# Designing a minibinder against a bacterial acyl-CoA thioesterase

Target, a bacterial acyl-CoA thioesterase: MWATDAASKALGMEIEDVGPGSARVSMRVREDMVNGWDICHGGLIATLADSTFAVACNSHGGVTVASGFQIDFLEPARLGDVLVAEAREVVLRGRSGIYDVTVRRGDTVIAEFRGRSRTVKETS

Starting binder, 88 residues: SREREEAVRLLEAVARGDVAALARYFDLASIYSGREILEAVLDTLREAKRRGEDVSLLAFVADMAVAQRGPEYPDLQDEYFDVLESPN

In silico complex, binder last:
């Protein structure tokens, strides 16, 4: 599913690791992702973070969606950067979860994301 | 509205994998928001899925839009879930 979907192909996102409540996804910043100053659009960084969050929160089976999130951009990402997003489960209680995603270029934190999840269909 | 029509145009290009259109869509949505834009996203997602297209980019757009508008639009959140579970 993930390996053939349009999002992973369009953005060049690669899953590096998946575990229970966790995921790591990488993306290289291309020319079609930057503005006139060669800075990556924030919305695309948010898309990377959200897709990493989605992999992590859906790692338990069933169908889980975002019920809220926030993202803080700490440093610009530039043309040619390789961004690595790492999601981790902070808490899971019943149908509700909280996940943190950190987006890095090397050791530099580009963005911090916190997502709230709601499981809307559980595994039978 | 003119913003809805532009959003639909951009989202249709996104459904074909146009990343620059996605970036422009986020720029538009940062200024112009509300129920009408979320409706446009879900309508575009449903139509692309009906045509058998891979909707993973549109699904992330919808996921983020629904997450930010959460309680204000529970009916649209339910619609989004139904679209994702549909075989088409």
């Amino acid at each position: 599913m993930w390996a053939t979907d349009a999002a992973s192909k369009a953005l060049g996102m690669e899953i590096e690791d998946v575990g229970p409540g966790s995921a790591r996804v990488s993306m290289r910043v291309r020319e079609d992702m930057v503005n006139g100053w060669d800075i990556c659009h924030g919305g695309l960084i948010a898309t990377l973070a959200d897709s990493t969050f989605a992999v992590a929160c859906n790692s338990h089976g069933g169908v889980t969606v975002a019920s809220g999130f926030q993202i803080d951009f700490l440093e610009p990402a530039r043309l040619g950067d390789v961004l690595v997003a790492e999601a981790r489960e902070v808490v899971l209680r019943g149908r509700s979860g909280i996940y943190d995603v950190t987006v890095r270029r090397g050791d530099t934190v580009i963005a911090e994301f916190r997502g709230r999840s709601r499981t809307v269909k559980e595994t039978s | 509205s003119r913003e809805r029509e532009e959003a639909v145009r951009l989202l249709e290009a996104v459904a074909r994998g146009d990343v620059a259109a996605l970036a422009r869509y986020f720029d538009l949505a940062s200024i112009y928001s509300g129920r009408e834009i979320l409706e446009a996203v879900l309508d575009t997602l449903r139509e692309a899925k009906r045509r058998g297209e891979d909707v993973s980019l549109l699904a992330f757009v919808a996921d983020m839009a629904v997450a930010q508008r959460g309680p204000e639009y529970p009916d649209l959140q339910d619609e989004y879930f139904d679209v994702l579970e549909s075989p088409n």

The site combines target helices bearing Ala7, Leu11, Leu44 and Thr47 with a strand running through Val65 to Phe69. The binder meets it with helices 2, 4 and 5. All structures and binding outcomes here come from prediction, and none has been measured. Each design is compared with the parent sequence, the best one so far.

## Design 1

What does Gln77His do in binder helix 5?

Result: Predicted binding is essentially unchanged, and the parent sequence stays. Neither side chain makes lasting contact with the target.

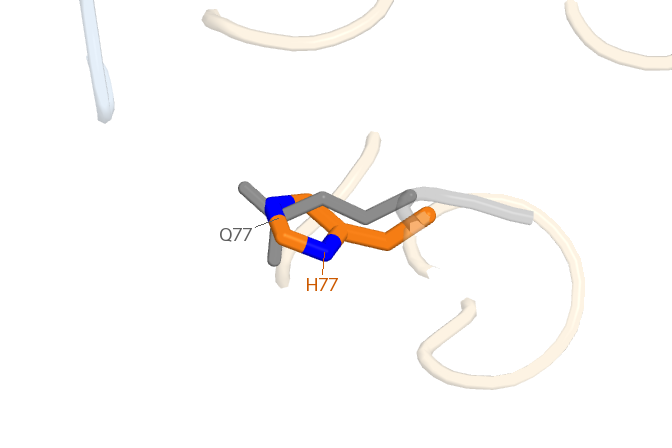
Gln77His, with the old binder overlaid on the new pose and no target residue near enough to draw; close-ups show old side chains gray, new ones orange and target residues blue. Each close-up shows one of several predicted models, with close polar atoms joined by dashes; some don't hold up in repeat predictions, and the text doesn't count them.

## Design 2

How does Val19Tyr fare in helix 2?

Result: It ranks far worse and is dropped. Valine nestles against target Ala10, Leu11, Asp32 and Leu44. Tyrosine yields no reliable pose, suggesting that its ring is too large for this mostly nonpolar patch.

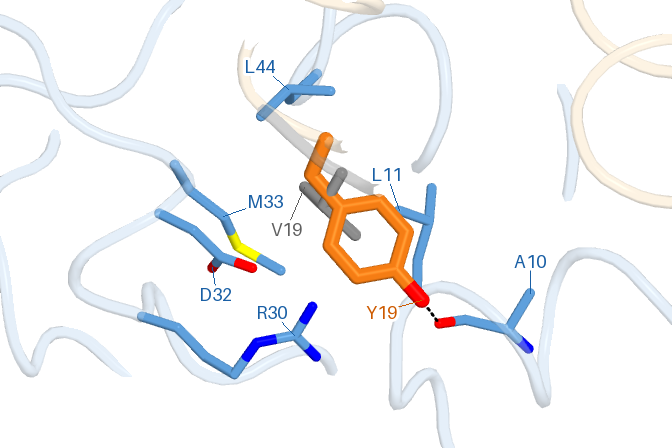
Val19Tyr with target Ala10, Leu11, Asp32 and Leu44.

## Design 3

What follows from Leu57Gln in helix 4?

Result: Predicted affinity decreases, so leucine stays. It rests against target Ala7, whereas the glutamine design cannot be placed with confidence. A polar amide is probably a poor partner for alanine's methyl group.

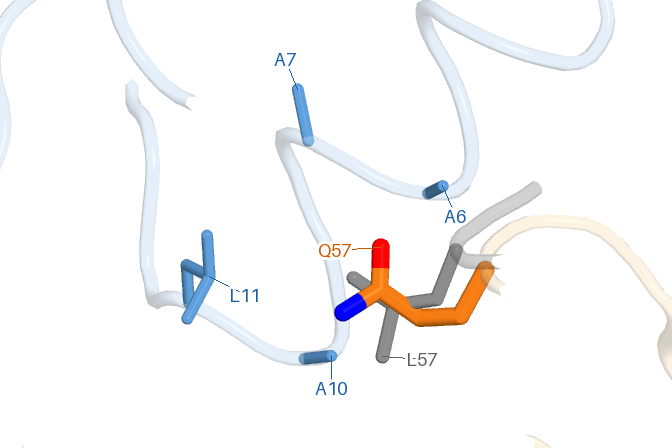
Leu57Gln with target Ala6, Ala7, Ala10 and Leu11.

## Design 4

What happens with Phe26Leu + Glu85Tyr, in helices 2 and 5?

Result: The pair ranks about level and is not adopted. Leucine, like phenylalanine, lies against target Gly43. Position 85 trades a salt bridge with target Lys121 for packing on Val65, which binder Phe81 also reaches, while binder Met64 loses target Ala46. Gains and losses may cancel.

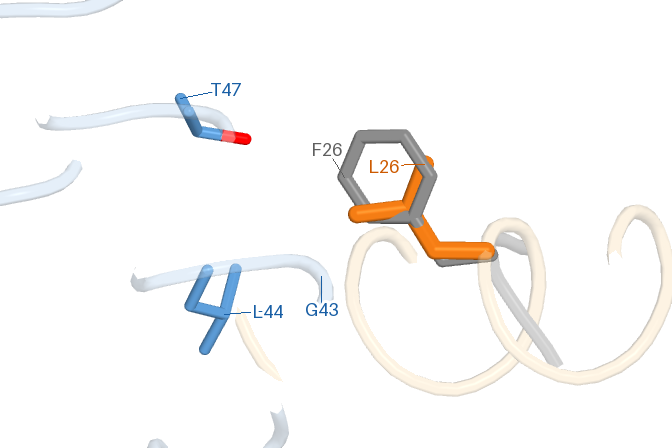
Phe26Leu with target Gly43, Leu44 and Thr47.

## Design 5

How does Leu57Trp compare in helix 4?

Result: The calculation disfavors it, and the parent sequence stands. Leucine's contact with target Ala7 gives way to an uncertain pose. Since both glutamine and tryptophan lose ground, this position seems to need moderate size as well as nonpolar character.

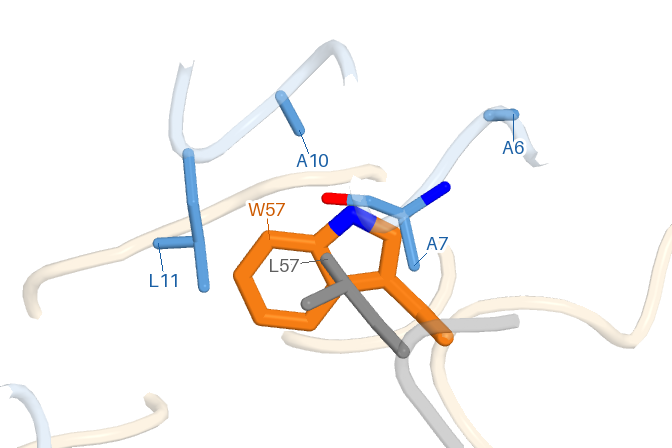
Leu57Trp with target Ala6, Ala7, Ala10 and Leu11.

## Design 6

What is the effect of Leu22Ile in helix 2?

Result: Predicted binding is reduced, and leucine is retained. It contacts target Leu44, while the isoleucine design has no dependable placement. These side chains are isomers, so branching closer to the backbone may spoil the fit.

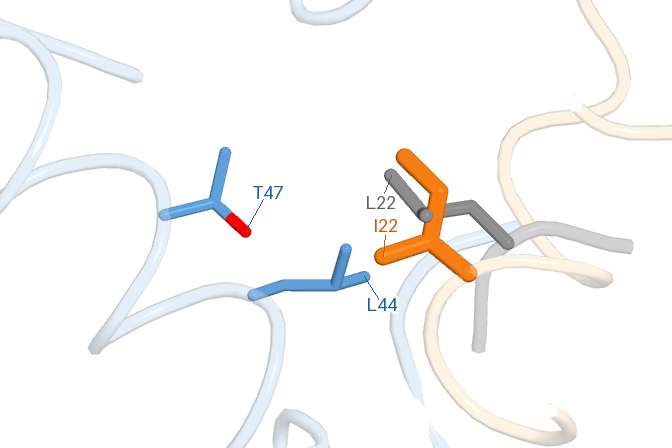
Leu22Ile with target Leu44 and Thr47.

## Design 7

What does Ala20Phe do in helix 2?

Result: It is far inferior by the score and is discarded. Alanine just grazes target Asp32, and phenylalanine leaves the pose unresolved. A bulky ring beside that carboxylate plausibly crowds the interface.

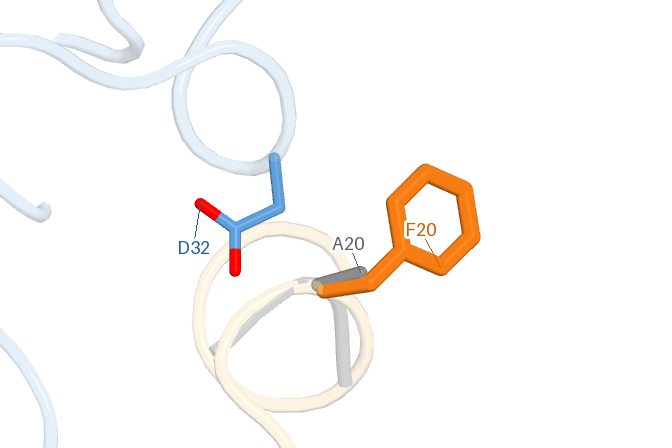
Ala20Phe with target Asp32.

## Design 8

How does Ala67Tyr fare in helix 4?

Result: It ranks worse, so alanine stays. Alanine fits against target Ala66, Gly68 and Phe69, but no trustworthy pose emerges with tyrosine. A small side chain probably lets the helix approach this strand closely.

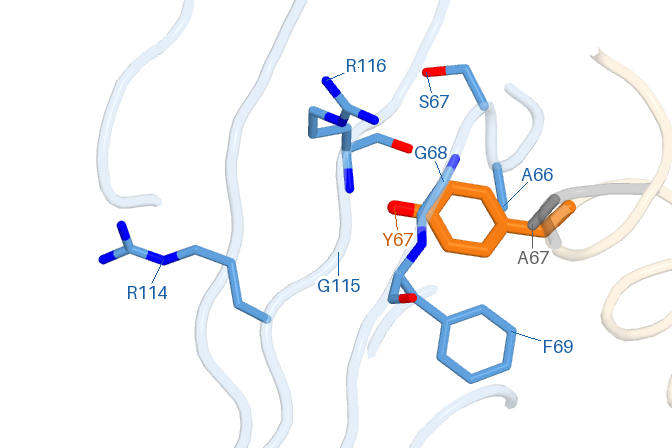
Ala67Tyr overlaid on the earlier pose, with target Ala66 to Phe69 and Arg114 to Arg116.

## Design 9

What follows from Pro71Ala in helix 4?

Result: Predicted binding is improved, making this the parent sequence. Neither residue steadily touches the target, and binder Phe60 and Ala67 lose contact with target Ser51 and Gly68, respectively. The contacts do not explain the gain; alanine may simply suit the helix better than proline.

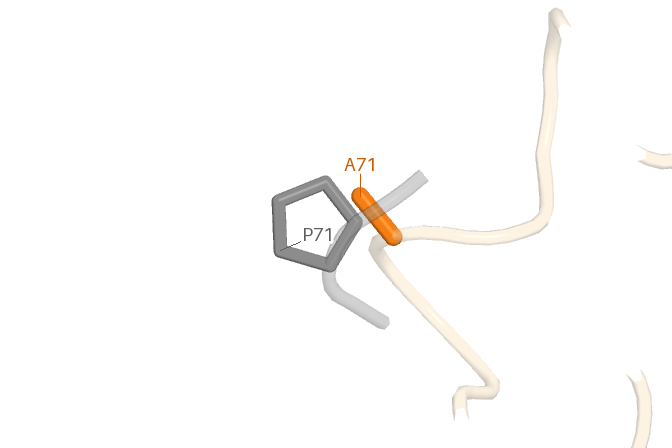
Pro71Ala, with no target residue near enough to draw.

## Design 10

What happens with Phe60Ile in helix 4?

Result: Predicted affinity increases, and the mutation is carried forward. Phenylalanine presses on target Ala3, Ala7 and Thr47; isoleucine only brushes Ala7, Thr47, Asp50 and Ser51.

Binder Asp54 now packs against target Ala6, binder Ser56 hydrogen-bonds to the backbone of target Ala7, and binder Ala67 regains target Gly68, although binder Met64 loses target Thr47. Removing the ring may let neighboring residues settle closer.

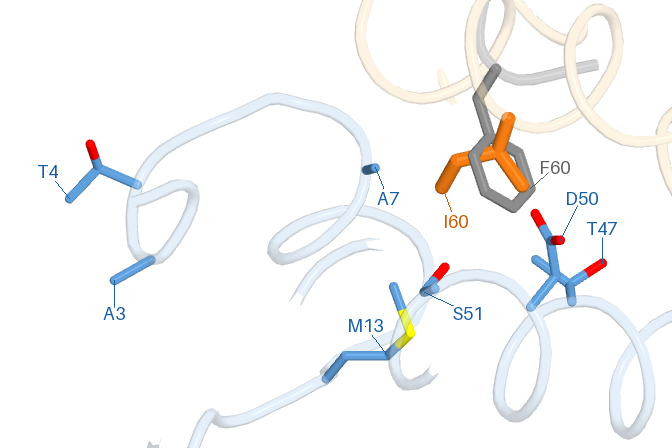
Phe60Ile with target Ala3, Ala7, Thr47, Asp50 and Ser51.

## Design 11

How does Glu36Asp + Ile60His, in helices 3 and 4, compare?

Result: The pair is inferior by the score and is set aside. Position 36 has no persistent target contact either way. Histidine packs against target Thr47 and Ser51, where isoleucine touched lightly, and packing on target Ala6 passes from binder Asp54 to Ser56. A polar ring may fit poorly here, but neither mutation is tested alone.

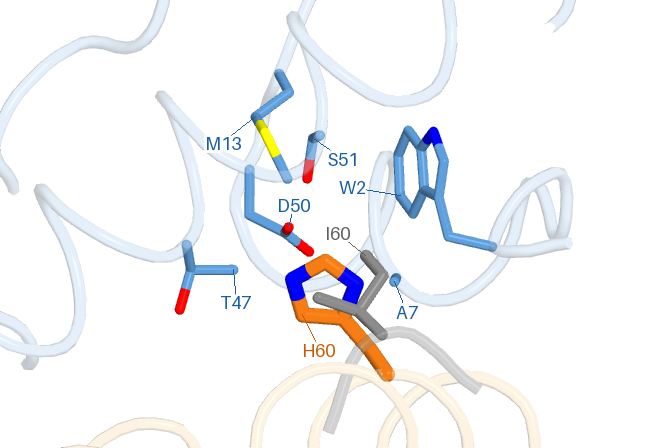
Ile60His with target Ala7, Thr47, Asp50 and Ser51.

## Design 12

What does Ser56Asp do in helix 4?

Result: Predicted binding is greatly reduced, so serine remains. Its hydrogen bonds to the backbone of target Ala6 and Ala7 give way to simple packing on Ala6. Binder Asp54 and Leu57 also lose their packing on those respective alanines. Aspartate lacks serine's hydroxyl and may be repelled by target Asp5.

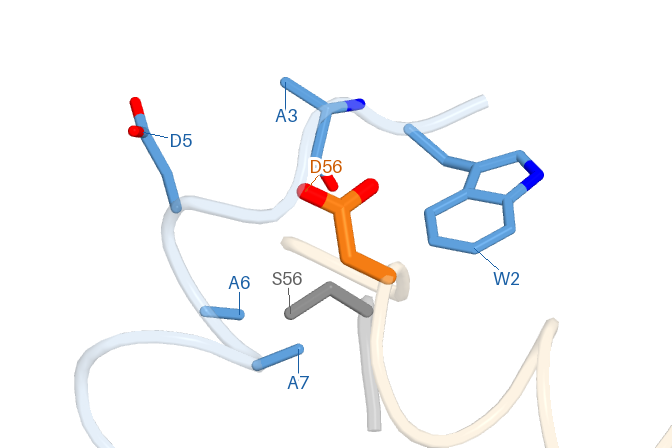
Ser56Asp with target Asp5, Ala6 and Ala7.

## Design 13

What is the effect of Ile60Ala + Met64Leu in helix 4?

Result: The pair ranks far worse and is not kept. Alanine loses the light touch on target Ala7. Leucine preserves methionine's contacts with target Ala46, Asp50 and Phe69, and binder Phe26 gains target Leu44. Such modest changes hardly explain the drop; alanine might leave a gap, or leucine might be less adaptable than methionine.

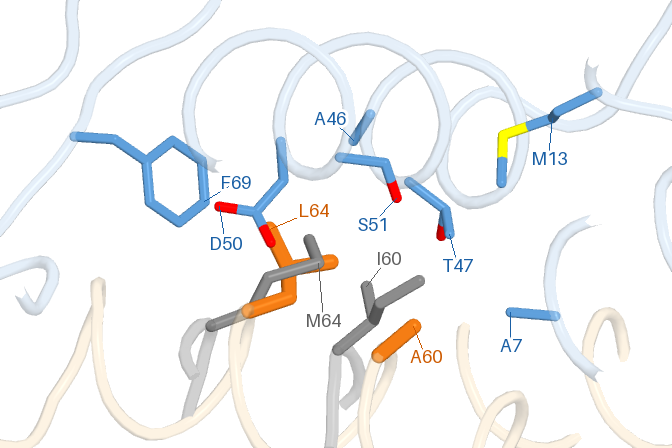
Ile60Ala + Met64Leu with target Ala7, Ala46, Thr47, Asp50 and Phe69.

## Design 14

How does Val19Ala + Asp54Lys, in helix 2 and a loop, fare?

Result: The calculation disfavors it, leaving the parent sequence in place. Alanine only skims valine's patch and loses target Ala10. Lysine gives up aspartate's packing on target Asp5 and Ala6 and its hydrogen bond to the Ala6 backbone, merely grazing that residue. Binder Ser56 also loses its bond to target Ala7. Either mutation could be responsible.

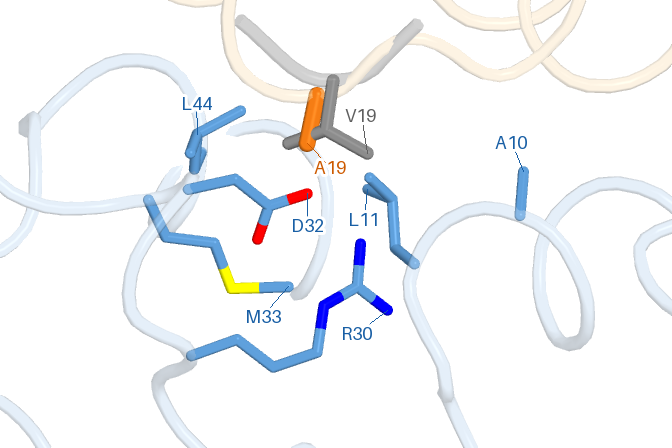
Val19Ala with target Ala10, Leu11, Asp32 and Leu44.

## Design 15

What follows from Phe26His + Tyr80Phe, in helices 2 and 5?

Result: The pair is superior by the score and becomes the parent sequence. Histidine keeps the contact with target Gly43 and adds a hydrogen bond to Thr47. Phe80 settles against target Val65, which tyrosine scarcely reached. Binder Met64 regains target Thr47, and binder Glu85 packs against target Lys121. A polar partner for threonine and a nonpolar one for valine both make sense, but their contributions cannot be separated.

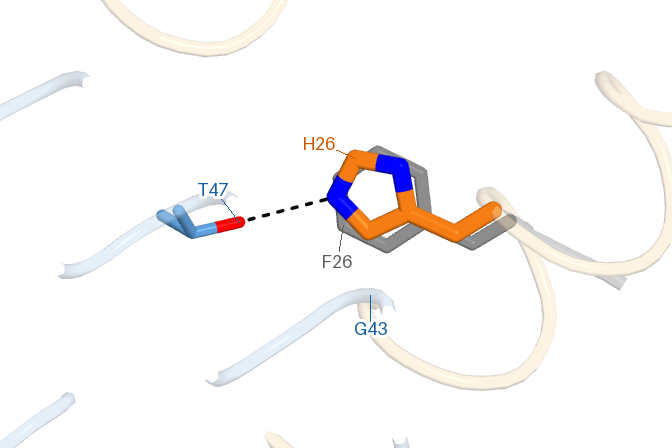
Phe26His with target Gly43 and Thr47.

## Design 16

What happens with Asp54Ser + Phe81Leu, in the loop and helix 5?

Result: Predicted affinity decreases sharply, and the pair is dropped. Leucine keeps phenylalanine's contacts with target Val65 and Val120. Serine only brushes target Ala6, losing aspartate's packing and backbone hydrogen bond there. Binder Ser56 swaps its own bond to Ala6 for packing, binder Ile60 gains target Ala3, and binder Met64 loses target Thr47. The lost bonds may outweigh relief from repulsion by target Asp5, though Phe81Leu could also contribute.

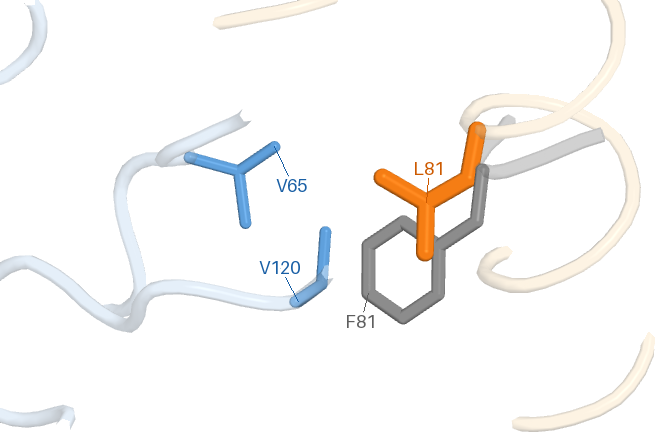
Phe81Leu with target Val65 and Val120.

## What this target wants

The best design carries Phe26His + Phe60Ile + Pro71Ala + Tyr80Phe. It ranks far better than the start and has a confidently predicted interface.

Final binder: SREREEAVRLLEAVARGDVAALARYHDLASIYSGREILEAVLDTLREAKRRGEDVSLLAIVADMAVAQRGAEYPDLQDEFFDVLESPN

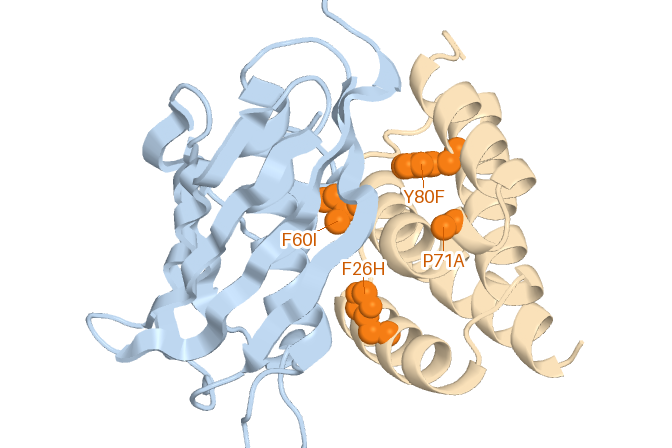
The final complex, with the target pale blue, the binder pale orange and the changed side chains as orange spheres.

The predictions favor closely fitted nonpolar side chains: binder Val19 and Leu22 against target Leu44, Leu57 against target Ala7, and Met64 and Ala67 against target Phe69. They prefer isoleucine to phenylalanine at binder position 60, and alanine to proline at 71.

Among polar residues, they favor binder Ser56, which hydrogen-bonds to the target backbone at Ala6 and Ala7. Evidence from paired mutations also supports binder Asp54 beside it, His26 bonding to target Thr47, and Phe80 and Phe81 covering target Val65.

The calculations argue against large rings at binder positions 19, 20, 57 and 67, isoleucine at 22, glutamine at 57 and aspartate at 56.